The target is a lipocalin family protein from Alistipes sp.: MKKIIAMLCCAAALTWAGCSDDDDTDKVDMSLLTGKWEVTKQYDGELDRWYENFGEASGFVQTIELRTDGTGTEKTIEIYQEQVYTYEYDFTYTVHGKTITMTYEEDEEYPSTGYIEKLTSDELVVASSYEGEDGRTYTDKEYFKRIG

The starting binder is an antibody Fv: VH: QVQLVQSGAEVKKPGASVKVSCKASGYTFTEHDMSWVRQAPGQGIEWMGWIKPSSGRTNYAQKVQGRVTMTTDRSTSTAYMDLRSLRSDDTAVYYCARHGKYYGFLQRYDGSMAVWGQGTTVTVSS VL: DVVMTQSPLSLPVTLGQPASISCRSSQSLPEYFGAVTLNWFQQRPGQSPRRLIYKELIRSSGVPDRFSGSGSGTDFTLKISRVEAEDVGFYYCMQSSLHPTTFGGGTKVEIK

Structure prediction before any mutation:
Amino acid sequence: MKKIIAMLCCAAALTWAGCSDDDDTDKVDMSLLTGKWEVTKQYDGELDRWYENFGEASGFVQTIELRTDGTGTEKTIEIYQEQVYTYEYDFTYTVHGKTITMTYEEDEEYPSTGYIEKLTSDELVVASSYEGEDGRTYTDKEYFKRIG
Amino acid sequence: QVQLVQSGAEVKKPGASVKVSCKASGYTFTEHDMSWVRQAPGQGIEWMGWIKPSSGRTNYAQKVQGRVTMTTDRSTSTAYMDLRSLRSDDTAVYYCARHGKYYGFLQRYDGSMAVWGQGTTVTVSS
Amino acid sequence: DVVMTQSPLSLPVTLGQPASISCRSSQSLPEYFGAVTLNWFQQRPGQSPRRLIYKELIRSSGVPDRFSGSGSGTDFTLKISRVEAEDVGFYYCMQSSLHPTTFGGGTKVEIK
């Protein structure tokens, strides 16, 4: 599947709320960041709702692989009525401080930017902020577990 | 205020070409994709393709592939749809529609067609 | 291509009563944040379409709260809780999760 890539708001929409933020100068450990990650849950800031129906048992698996050479792949596997649908998208990414920017090969006009809120050997949490159609700023979060 | 203002109605003969314009205002033109759709009399809506104003990249529906060219002029914030080799079944109202913003780190909301032009009637008759 | 099938094709309603329009996709649409990129449009007589609902659930700015969207997998619904005279016209669903973007065939809402 090819997607029309979402455009994030300006870089200012990526800052965490309200405080002087010394954490923006810390660099992530790239040996922890690289690898394979599976989405476990998502938070939709505009709707103020959590979505947790991920994984093989739910029939919806979404993963990313972040490679040491700055390339990556997103995969989505969906099982519906016993049929399997697979979607795969290649991207490049960069990290500056705690900000990760992903550029999909087929939609490089609109890079996707996130703030790495948590990174351990087992968990990755990425926050992204955007301006909704009502003019308000919302923050979404995506939670990942390591699978490789 | 976001607006899309299209060029006026056109009457064409089979085999001719038509170029419809769509002038955008009230937003940053290069930050949103633009789609073109059409609606034949008494029929539903048919998507024709999109253009990314920032790069000029396009994606055309298979039904019009080879006959359509979509372009933009960034200096005037104007999108164009050029349809060639017209047939009588190309008679329709043609709309430009601006996509919304994309959201989420992994989720690419392609922006549904949030804002529509007023439409341009193209009539192809012998 | 993903085929979007709407039902009913024609929906005569009584003012003040609820209305429901169904849209079904020919295959499952990928979900992000618990929703698919499914949209609903209204086209009043003689007017261009306007977007009512995006991301399956979210009302566009200025859309009355009598309109709501729901659905998952392949089955999606637009509801009007209390039909008003100004709601006469055509309603279309559209998916943009999978290339190419495709519209449903439309549902005509009219006052009986």
């Amino acid at each position: 599947m090819k997607k029309i890539i979402a455009m994030l708001c300006c870089a200012a929409a990526l800052t965490w709320a309200g405080c002087s933020d010394d954490d923006d100068t810390d660099k992530v450990d790239m040996s922890l960041l690289t690898g394979k990650w599976e989405v476990t849950k998502q938070y939709d800031g505009e709707l103020d709702r959590w979505y947790e129906n991920f994984g093989e048992a739910s029939g919806f698996v979404q993963t990313i692989e972040l490679r040491t050479d700055g390339t990556g792949t997103e995969k989505t596997i969906e099982i519906y009525q016993e049929q399997v649908y697979t979607y795969e998208y290649d991207f490049t990414y960069t990290v500056h401080g705690k900000t990760i920017t992903m550029t999909y090969e087929e939609d490089e006009e609109y890079p996707s930017t996130g703030y790495i809120e948590k990174l351990t050997s087992d968990e990755l949490v990425v926050a992204s902020s955007y301006e909704g159609e009502d003019g308000r700023t919302y923050t979404d979060k995506e939670y990942f577990k390591r699978i490789g | 205020q976001v607006q899309l203002v299209q060029s006026g109605a056109e009457v064409k003969k089979p085999g001719a070409s038509v170029k419809v314009s769509c002038k955008a205002s009230g937003y940053t033109f290069t930050e949103h994709d633009m789609s073109w759709v059409r609606q034949a009399p008494g029929q539903g809506i048919e998507w024709m393709g999109w253009i990314k104003p920032s790069s000029g990249r396009t994606n055309y529906a298979q039904k019009v592939q080879g006959r359509v060219t979509m372009t933009t002029d960034r200096s005037t914030s104007t999108a164009y749809m050029d349809l060639r080799s017209l047939r009588s079944d190309d008679t329709a109202v043609y709309y430009c529609a601006r996509h919304g913003k994309y959201y989420g780190f992994l989720q690419r909301y392609d922006g549904s067609m949030a804002v529509w032009g007023q439409g341009t009637t193209v009539t192809v008759s012998s | 291509d993903v085929v979007m099938t709407q039902s009913p094709l024609s929906l005569p309603v009584t003012l003040g009563q609820p209305a429901s329009i169904s849209c079904r996709s020919s295959q499952s649409l990928p979900e992000y944040f618990g929703a698919v990129t499914l949209n609903w449009f209204q086209q009043r007589p003689g007017q261009s379409p306007r977007r009512l609902i995006y991301k399956e659930l979210i009302r566009s700015s200025g859309v009355p709260d009598r309109f709501s969207g729901s659905g998952s997998g392949t089955d999606f619904t637009l509801k009007i809780s209390r039909v008003e005279a100004e709601d006469v016209g055509f309603y279309y669903c559209m998916q943009s999760s999978l290339h190419p973007t495709t519209f449903g065939g439309g549902t005509k809402v009219e006052i009986k």

Numbering is sequential along each chain, not by an antibody scheme. The site consists mostly of target strands, with a hydrophobic patch (I100, M102, V126, F144) amid many acidic residues. Heavy-chain F105 and L106, in CDR-H3, cover the patch, while CDR-H2 meets target D107 and E109. The light chain engages target D44, E46 and E133, along with several tyrosines.

All structures and outcomes here are computed predictions, not laboratory measurements. The starting design is the first reference.

## Variant 1

Light-chain S28G leaves the modelled interface about the same. Serine hydrogen-bonds to target E78 and rests against Y80. Glycine gives up both contacts but bonds to target Y87 through its backbone, which may compensate. The edit is not kept.

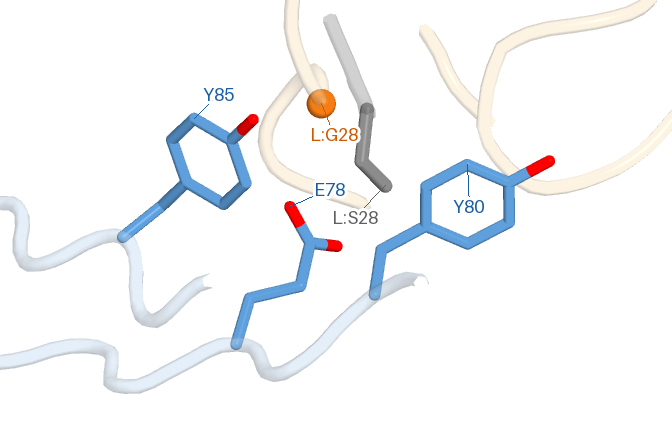
Light-chain S28G, with the old side chain in gray, the new residue in orange and target E78, Y80 and Y85 in blue. Here and below, any dashes link polar atoms that lie close in one sampled model; the discussion ignores those that don't recur across predictions.

## Variant 2

With light-chain Y54L, the modelled interface holds level. Leucine cannot make the tyrosine's hydrogen bond to target E46 and only grazes E133. The binder moves, and the backbone of heavy-chain G104 gains a bond to target D140, perhaps offsetting the loss. The reference stands.

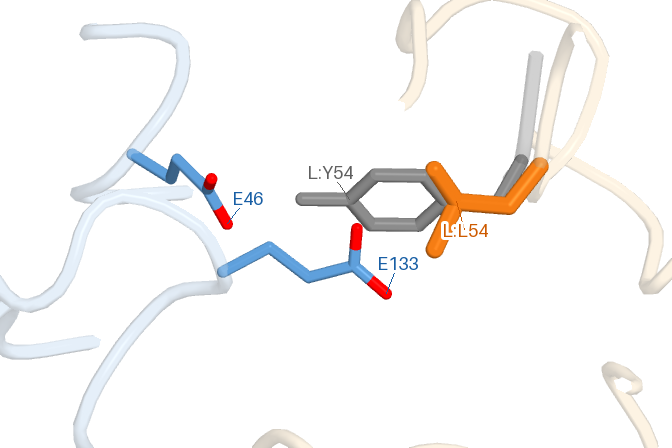
Light-chain Y54L beside target E46 and E133.

## Variant 3

Heavy-chain Y103F makes no appreciable difference to the modelled interface and is not adopted. Either ring lies against target Y130, suggesting that the hydroxyl adds little here.

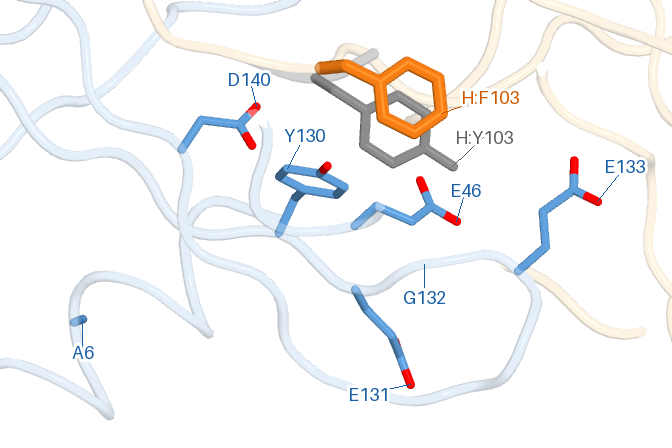
Heavy-chain Y103F with target residues including E46, Y130 and E133.

## Variant 4

Heavy-chain Y103W + light-chain F33S + light-chain Y54I makes the modelled interface deteriorate sharply. The binder sits in a different orientation, with the tryptophan off target Y130 and the isoleucine lacking a steady partner. The serine loses the phenylalanine's contacts with target Q42, D44, Y51, D140 and E142, and merely brushes F60. No single edit can be blamed, and all are dropped.

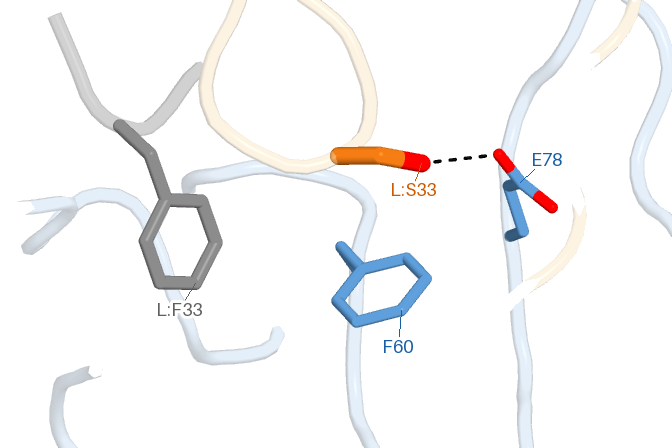
Light-chain F33S near target F60 and E78, with the old binder overlaid on the new pose.

## Variant 5

After heavy-chain F105H + light-chain G34W + light-chain I58R, the modelled interface is no better or worse. The more polar histidine leaves the hydrophobic patch and touches target S128. Meanwhile, the tryptophan reaches target Q42 and E142, and the arginine adds salt bridges to target E46 and D134. Gains and losses may cancel, and the reference stays.

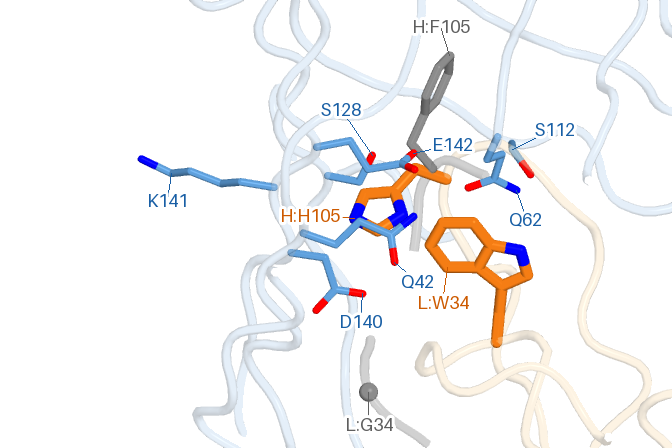
Heavy-chain F105H + light-chain G34W with target residues including Q42, S128 and E142.

## Variant 6

The modelled interface is essentially unchanged by heavy-chain D110I, which is not kept. Neither side chain touches the target consistently, which probably explains why removing a negative charge brings nothing even at this acidic site.

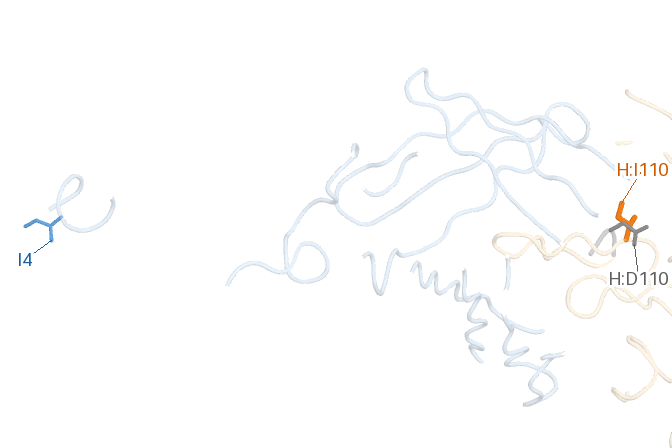
Heavy-chain D110I with target I4.

## Variant 7

With light-chain F33E, the modelled interface improves. Phenylalanine sits against target Q42, Y51 and the acidic D44, D140 and E142, whereas glutamate has no stable contact in this model. As the binder resettles, light-chain Y32 meets target F60 and light-chain Y54 leans on target E46, though heavy-chain R57 loses a hydrogen bond. The glutamate's own contacts do not explain the gain, which may come from the repositioning. This variant becomes the reference.

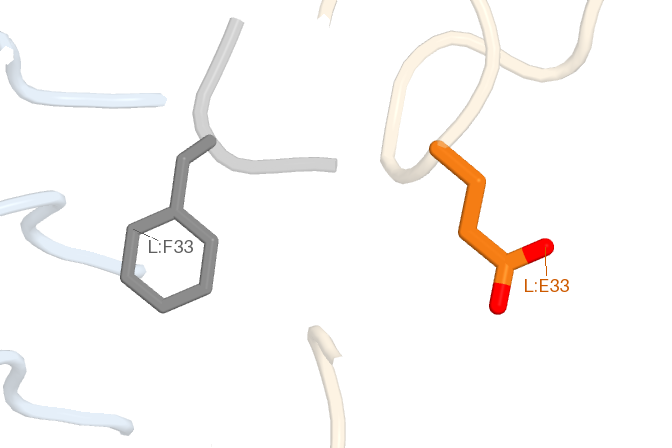
Light-chain F33E, with the old binder overlaid on the new pose and no target residue near enough to draw.

## Variant 8

Heavy-chain Q107Y improves the modelled interface and is carried forward. Glutamine touches target Q42 and bonds to Q62 and E142. Tyrosine instead nestles against target Y89, Y104 and E106, while its backbone bonds to E74 and Y104. The binder adjusts, and heavy-chain L106 reaches target E74 but loses its backbone bond to E142. Placing a ring among the target's tyrosines plausibly outweighs the lost polar contacts.

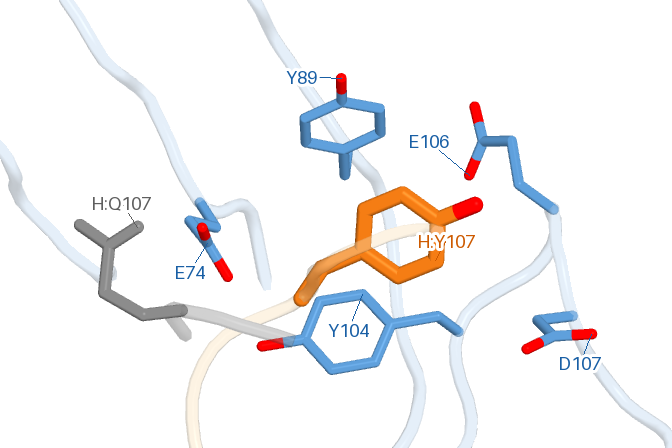
Heavy-chain Q107Y near target E74, Y89, Y104 and E106, with the old binder overlaid on the new pose.

## Variant 9

Under heavy-chain S55V + Y103F + L106N, the modelled interface deteriorates greatly. In a new binding arrangement, valine loses the serine's hydrogen bond to target E109, and the phenylalanine ring moves from target Y130 to Y89, Y104 and D107. Asparagine bonds to target D140 and E142 but gives up the leucine's contact with F144. Y103F alone is neutral in the starting design, so suspicion falls on the other edits, without proof. None is kept.

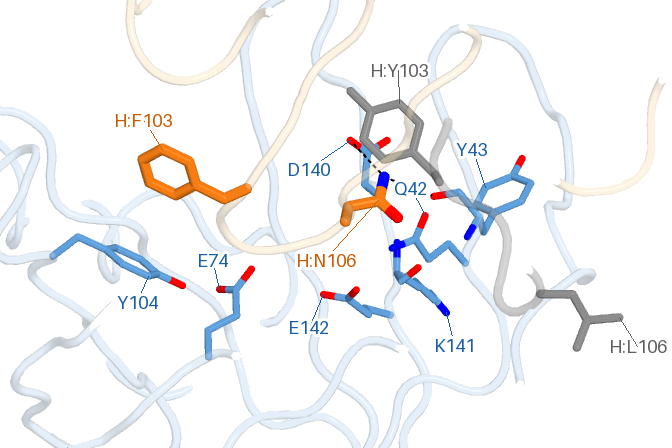
Heavy-chain L106N + Y103F near target Y104, D140 and E142, with the old binder overlaid on the new pose.

## Variant 10

With heavy-chain Y103K + heavy-chain L106H + light-chain S28Y, the modelled interface deteriorates. Each new residue gains a polar contact: lysine with target E46, histidine with E142 and tyrosine with E78. However, histidine loses the leucine's contact with target F144, and heavy-chain F105 loses its backbone bond to target S112. The added bonds apparently cannot repay a disturbed hydrophobic core, and the reference is retained.

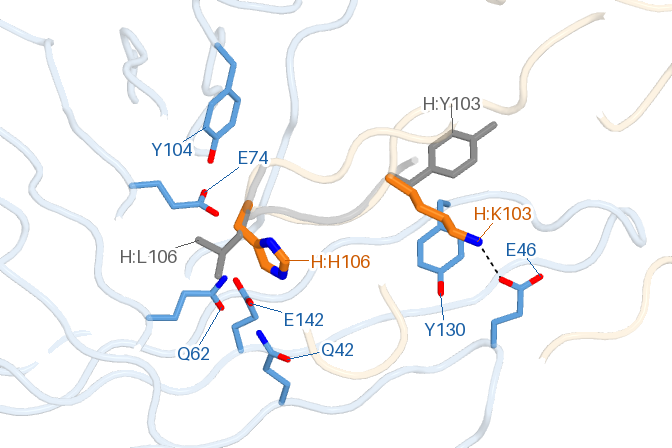
Heavy-chain L106H + Y103K with target residues including E46, E74, Y130 and E142.

## Variant 11

Heavy-chain E31R + heavy-chain Y103E + light-chain L57A improves the modelled interface. Arginine settles against target Y110, which the old glutamate only skims. The new glutamate keeps the contact with target Y130, and alanine largely releases target L47.

The binder moves so that heavy-chain T30 bonds to target E109 and Y110, and heavy-chain R57 forms a salt bridge with target E106. Heavy-chain D33 loses target Y110 but escapes the like charge of D107. A better charge match with this acidic loop is a plausible cause, although no edit is isolated. All three enter the reference.

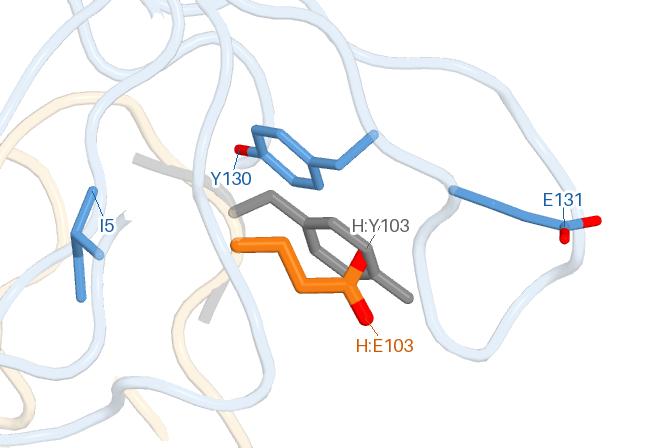
Heavy-chain Y103E with target I5, Y130 and E131.

## Variant 12

Light-chain K55H causes the modelled interface to deteriorate severely and is discarded. Lysine forms salt bridges with target D44 and E46 and lies along L47. Histidine, shorter and mostly uncharged, holds none of these, and the binder docks differently. The lysine therefore appears to be an electrostatic anchor.

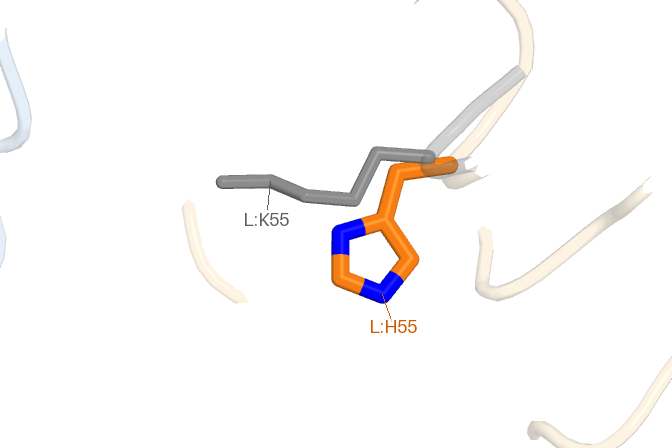
Light-chain K55H, with the old binder overlaid on the new pose and no target residue within drawing range.

## Variant 13

With light-chain Y54E, the modelled interface deteriorates steeply. The contacts with target E46 and E133 vanish, and the binder reorients. Leucine is tolerated here in the starting design, so the likelier problem is a negative charge between two target glutamates, rather than loss of the ring alone. The reference keeps its tyrosine.

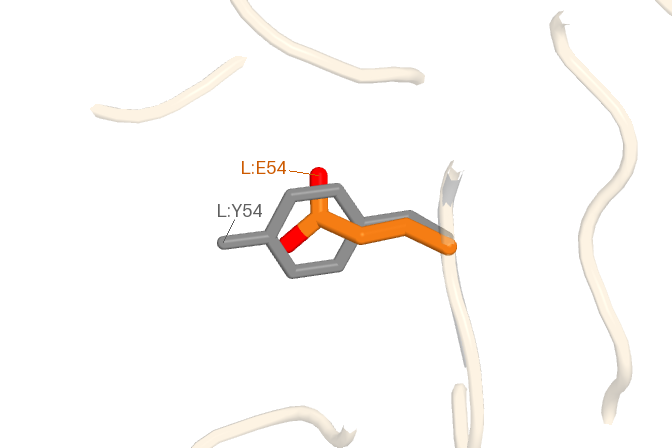
Light-chain Y54E, with the old binder overlaid on the new pose and no target residue close enough to show.

## Variant 14

Heavy-chain F105I + light-chain E33P + light-chain E56V makes the modelled interface deteriorate. The smaller isoleucine retains target M102 and V126 but loses I100 and G114. In the current reference, light-chain E33 lies against target Q42, Y43, D44, Y51 and D140 despite the nearby like charges, and proline keeps only Q42. Valine removes a salt bridge to target R49. Heavy-chain R108 also loses its salt bridges to target E74 and E142. Any of these losses could contribute, and the set is dropped.

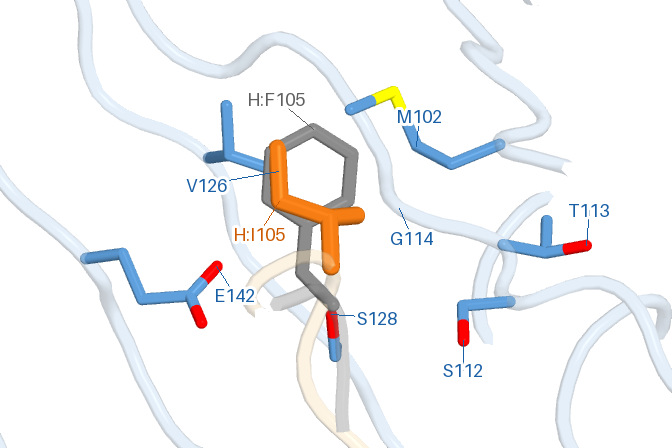
Heavy-chain F105I with target residues including M102, G114 and V126.

## Variant 15

Given light-chain Y32L, the modelled interface deteriorates. Leucine preserves the contacts with target F54 and F60 and even adds Y51, so local contacts do not explain the result. The cost may lie farther away: the binder moves, and heavy-chain R108 lets go of target Q62, E74 and E142, bonding to Q42 instead. The reference stands.

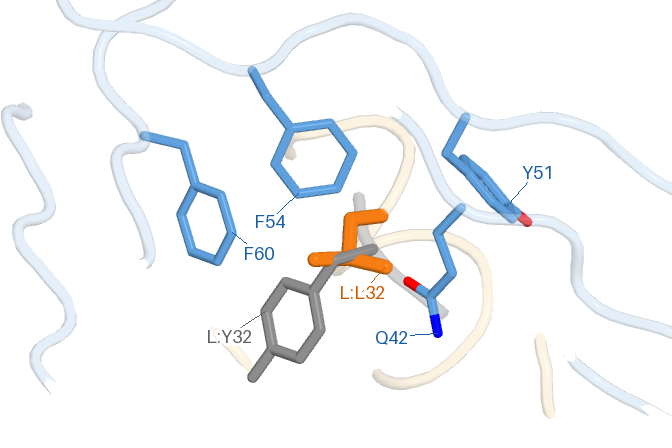
Light-chain Y32L with target Q42, Y51, F54 and F60.

## Variant 16

After heavy-chain R31H + heavy-chain L106V + light-chain S60T, the modelled interface deteriorates sharply. Local changes are modest: histidine still meets target Y110, valine keeps the leucine's partners and adds target Q62, and threonine, like serine, only grazes target E133. The binder slides, however, and heavy-chain T30 and R74 lose their bonds to the target loop carrying E109. That may account for the decline, but the responsible edit is unknown. None is kept.

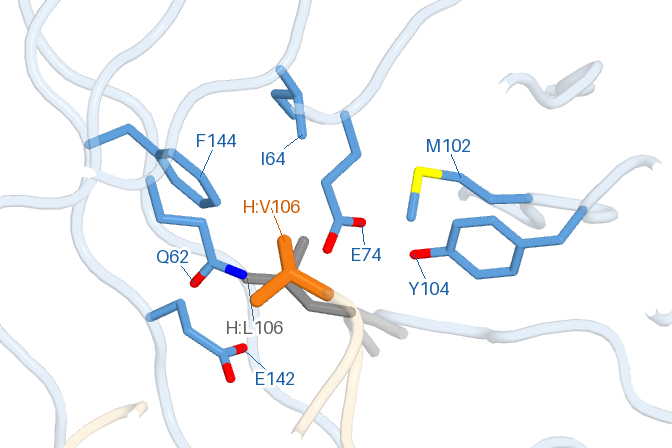
Heavy-chain L106V with target residues including Q62, E74, E142 and F144.

## The resulting design

Variant 11 is the best overall, carrying heavy-chain E31R + Y103E + Q107Y and light-chain F33E + L57A. Its modelled interface is confidently predicted and greatly improved over the start.

Its sequence is: VH: QVQLVQSGAEVKKPGASVKVSCKASGYTFTRHDMSWVRQAPGQGIEWMGWIKPSSGRTNYAQKVQGRVTMTTDRSTSTAYMDLRSLRSDDTAVYYCARHGKYEGFLYRYDGSMAVWGQGTTVTVSS VL: DVVMTQSPLSLPVTLGQPASISCRSSQSLPEYEGAVTLNWFQQRPGQSPRRLIYKEAIRSSGVPDRFSGSGSGTDFTLKISRVEAEDVGFYYCMQSSLHPTTFGGGTKVEIK

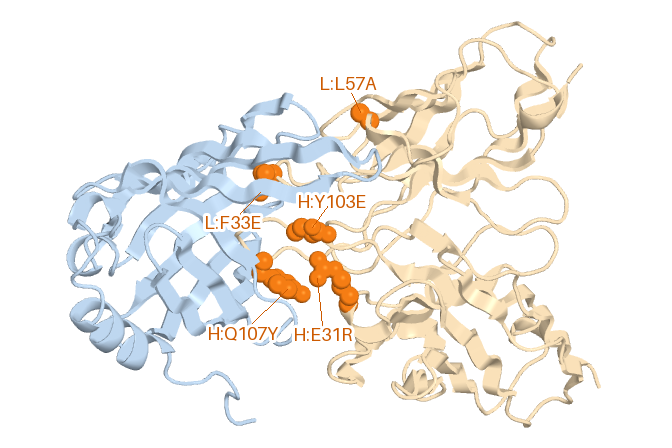
The final complex, with the target in pale blue, the binder in pale orange and the changed side chains as orange spheres.

## What this target wants

The predictions favor a hydrophobic CDR-H3 tip: heavy-chain F105 on target I100, M102 and V126, heavy-chain L106 against target F144, and heavy-chain Y107 beside target Y89 and Y104. Smaller or more polar residues at 105 or 106 never accompany an improvement, though they are tested only in combinations.

Around this core, the models favor positive charges and hydrogen-bond donors facing the target's acids. The clearest case is light-chain K55 at target D44 and E46. Indirect evidence supports heavy-chain R108 at target E74 and E142, and heavy-chain T30, R31, R57 and R74 along the target loop from E106 to Y110. Light-chain position 32 prefers tyrosine to leucine, while heavy-chain position 103 is more permissive.

The changes to avoid are removing the lysine at light-chain 55, placing an acid at light-chain 54, and adding polar contacts at the core's expense. Charge matching alone is an incomplete guide, since glutamate is predicted to do better than phenylalanine at light-chain 33 despite its acidic surroundings, possibly through the way the whole binder settles.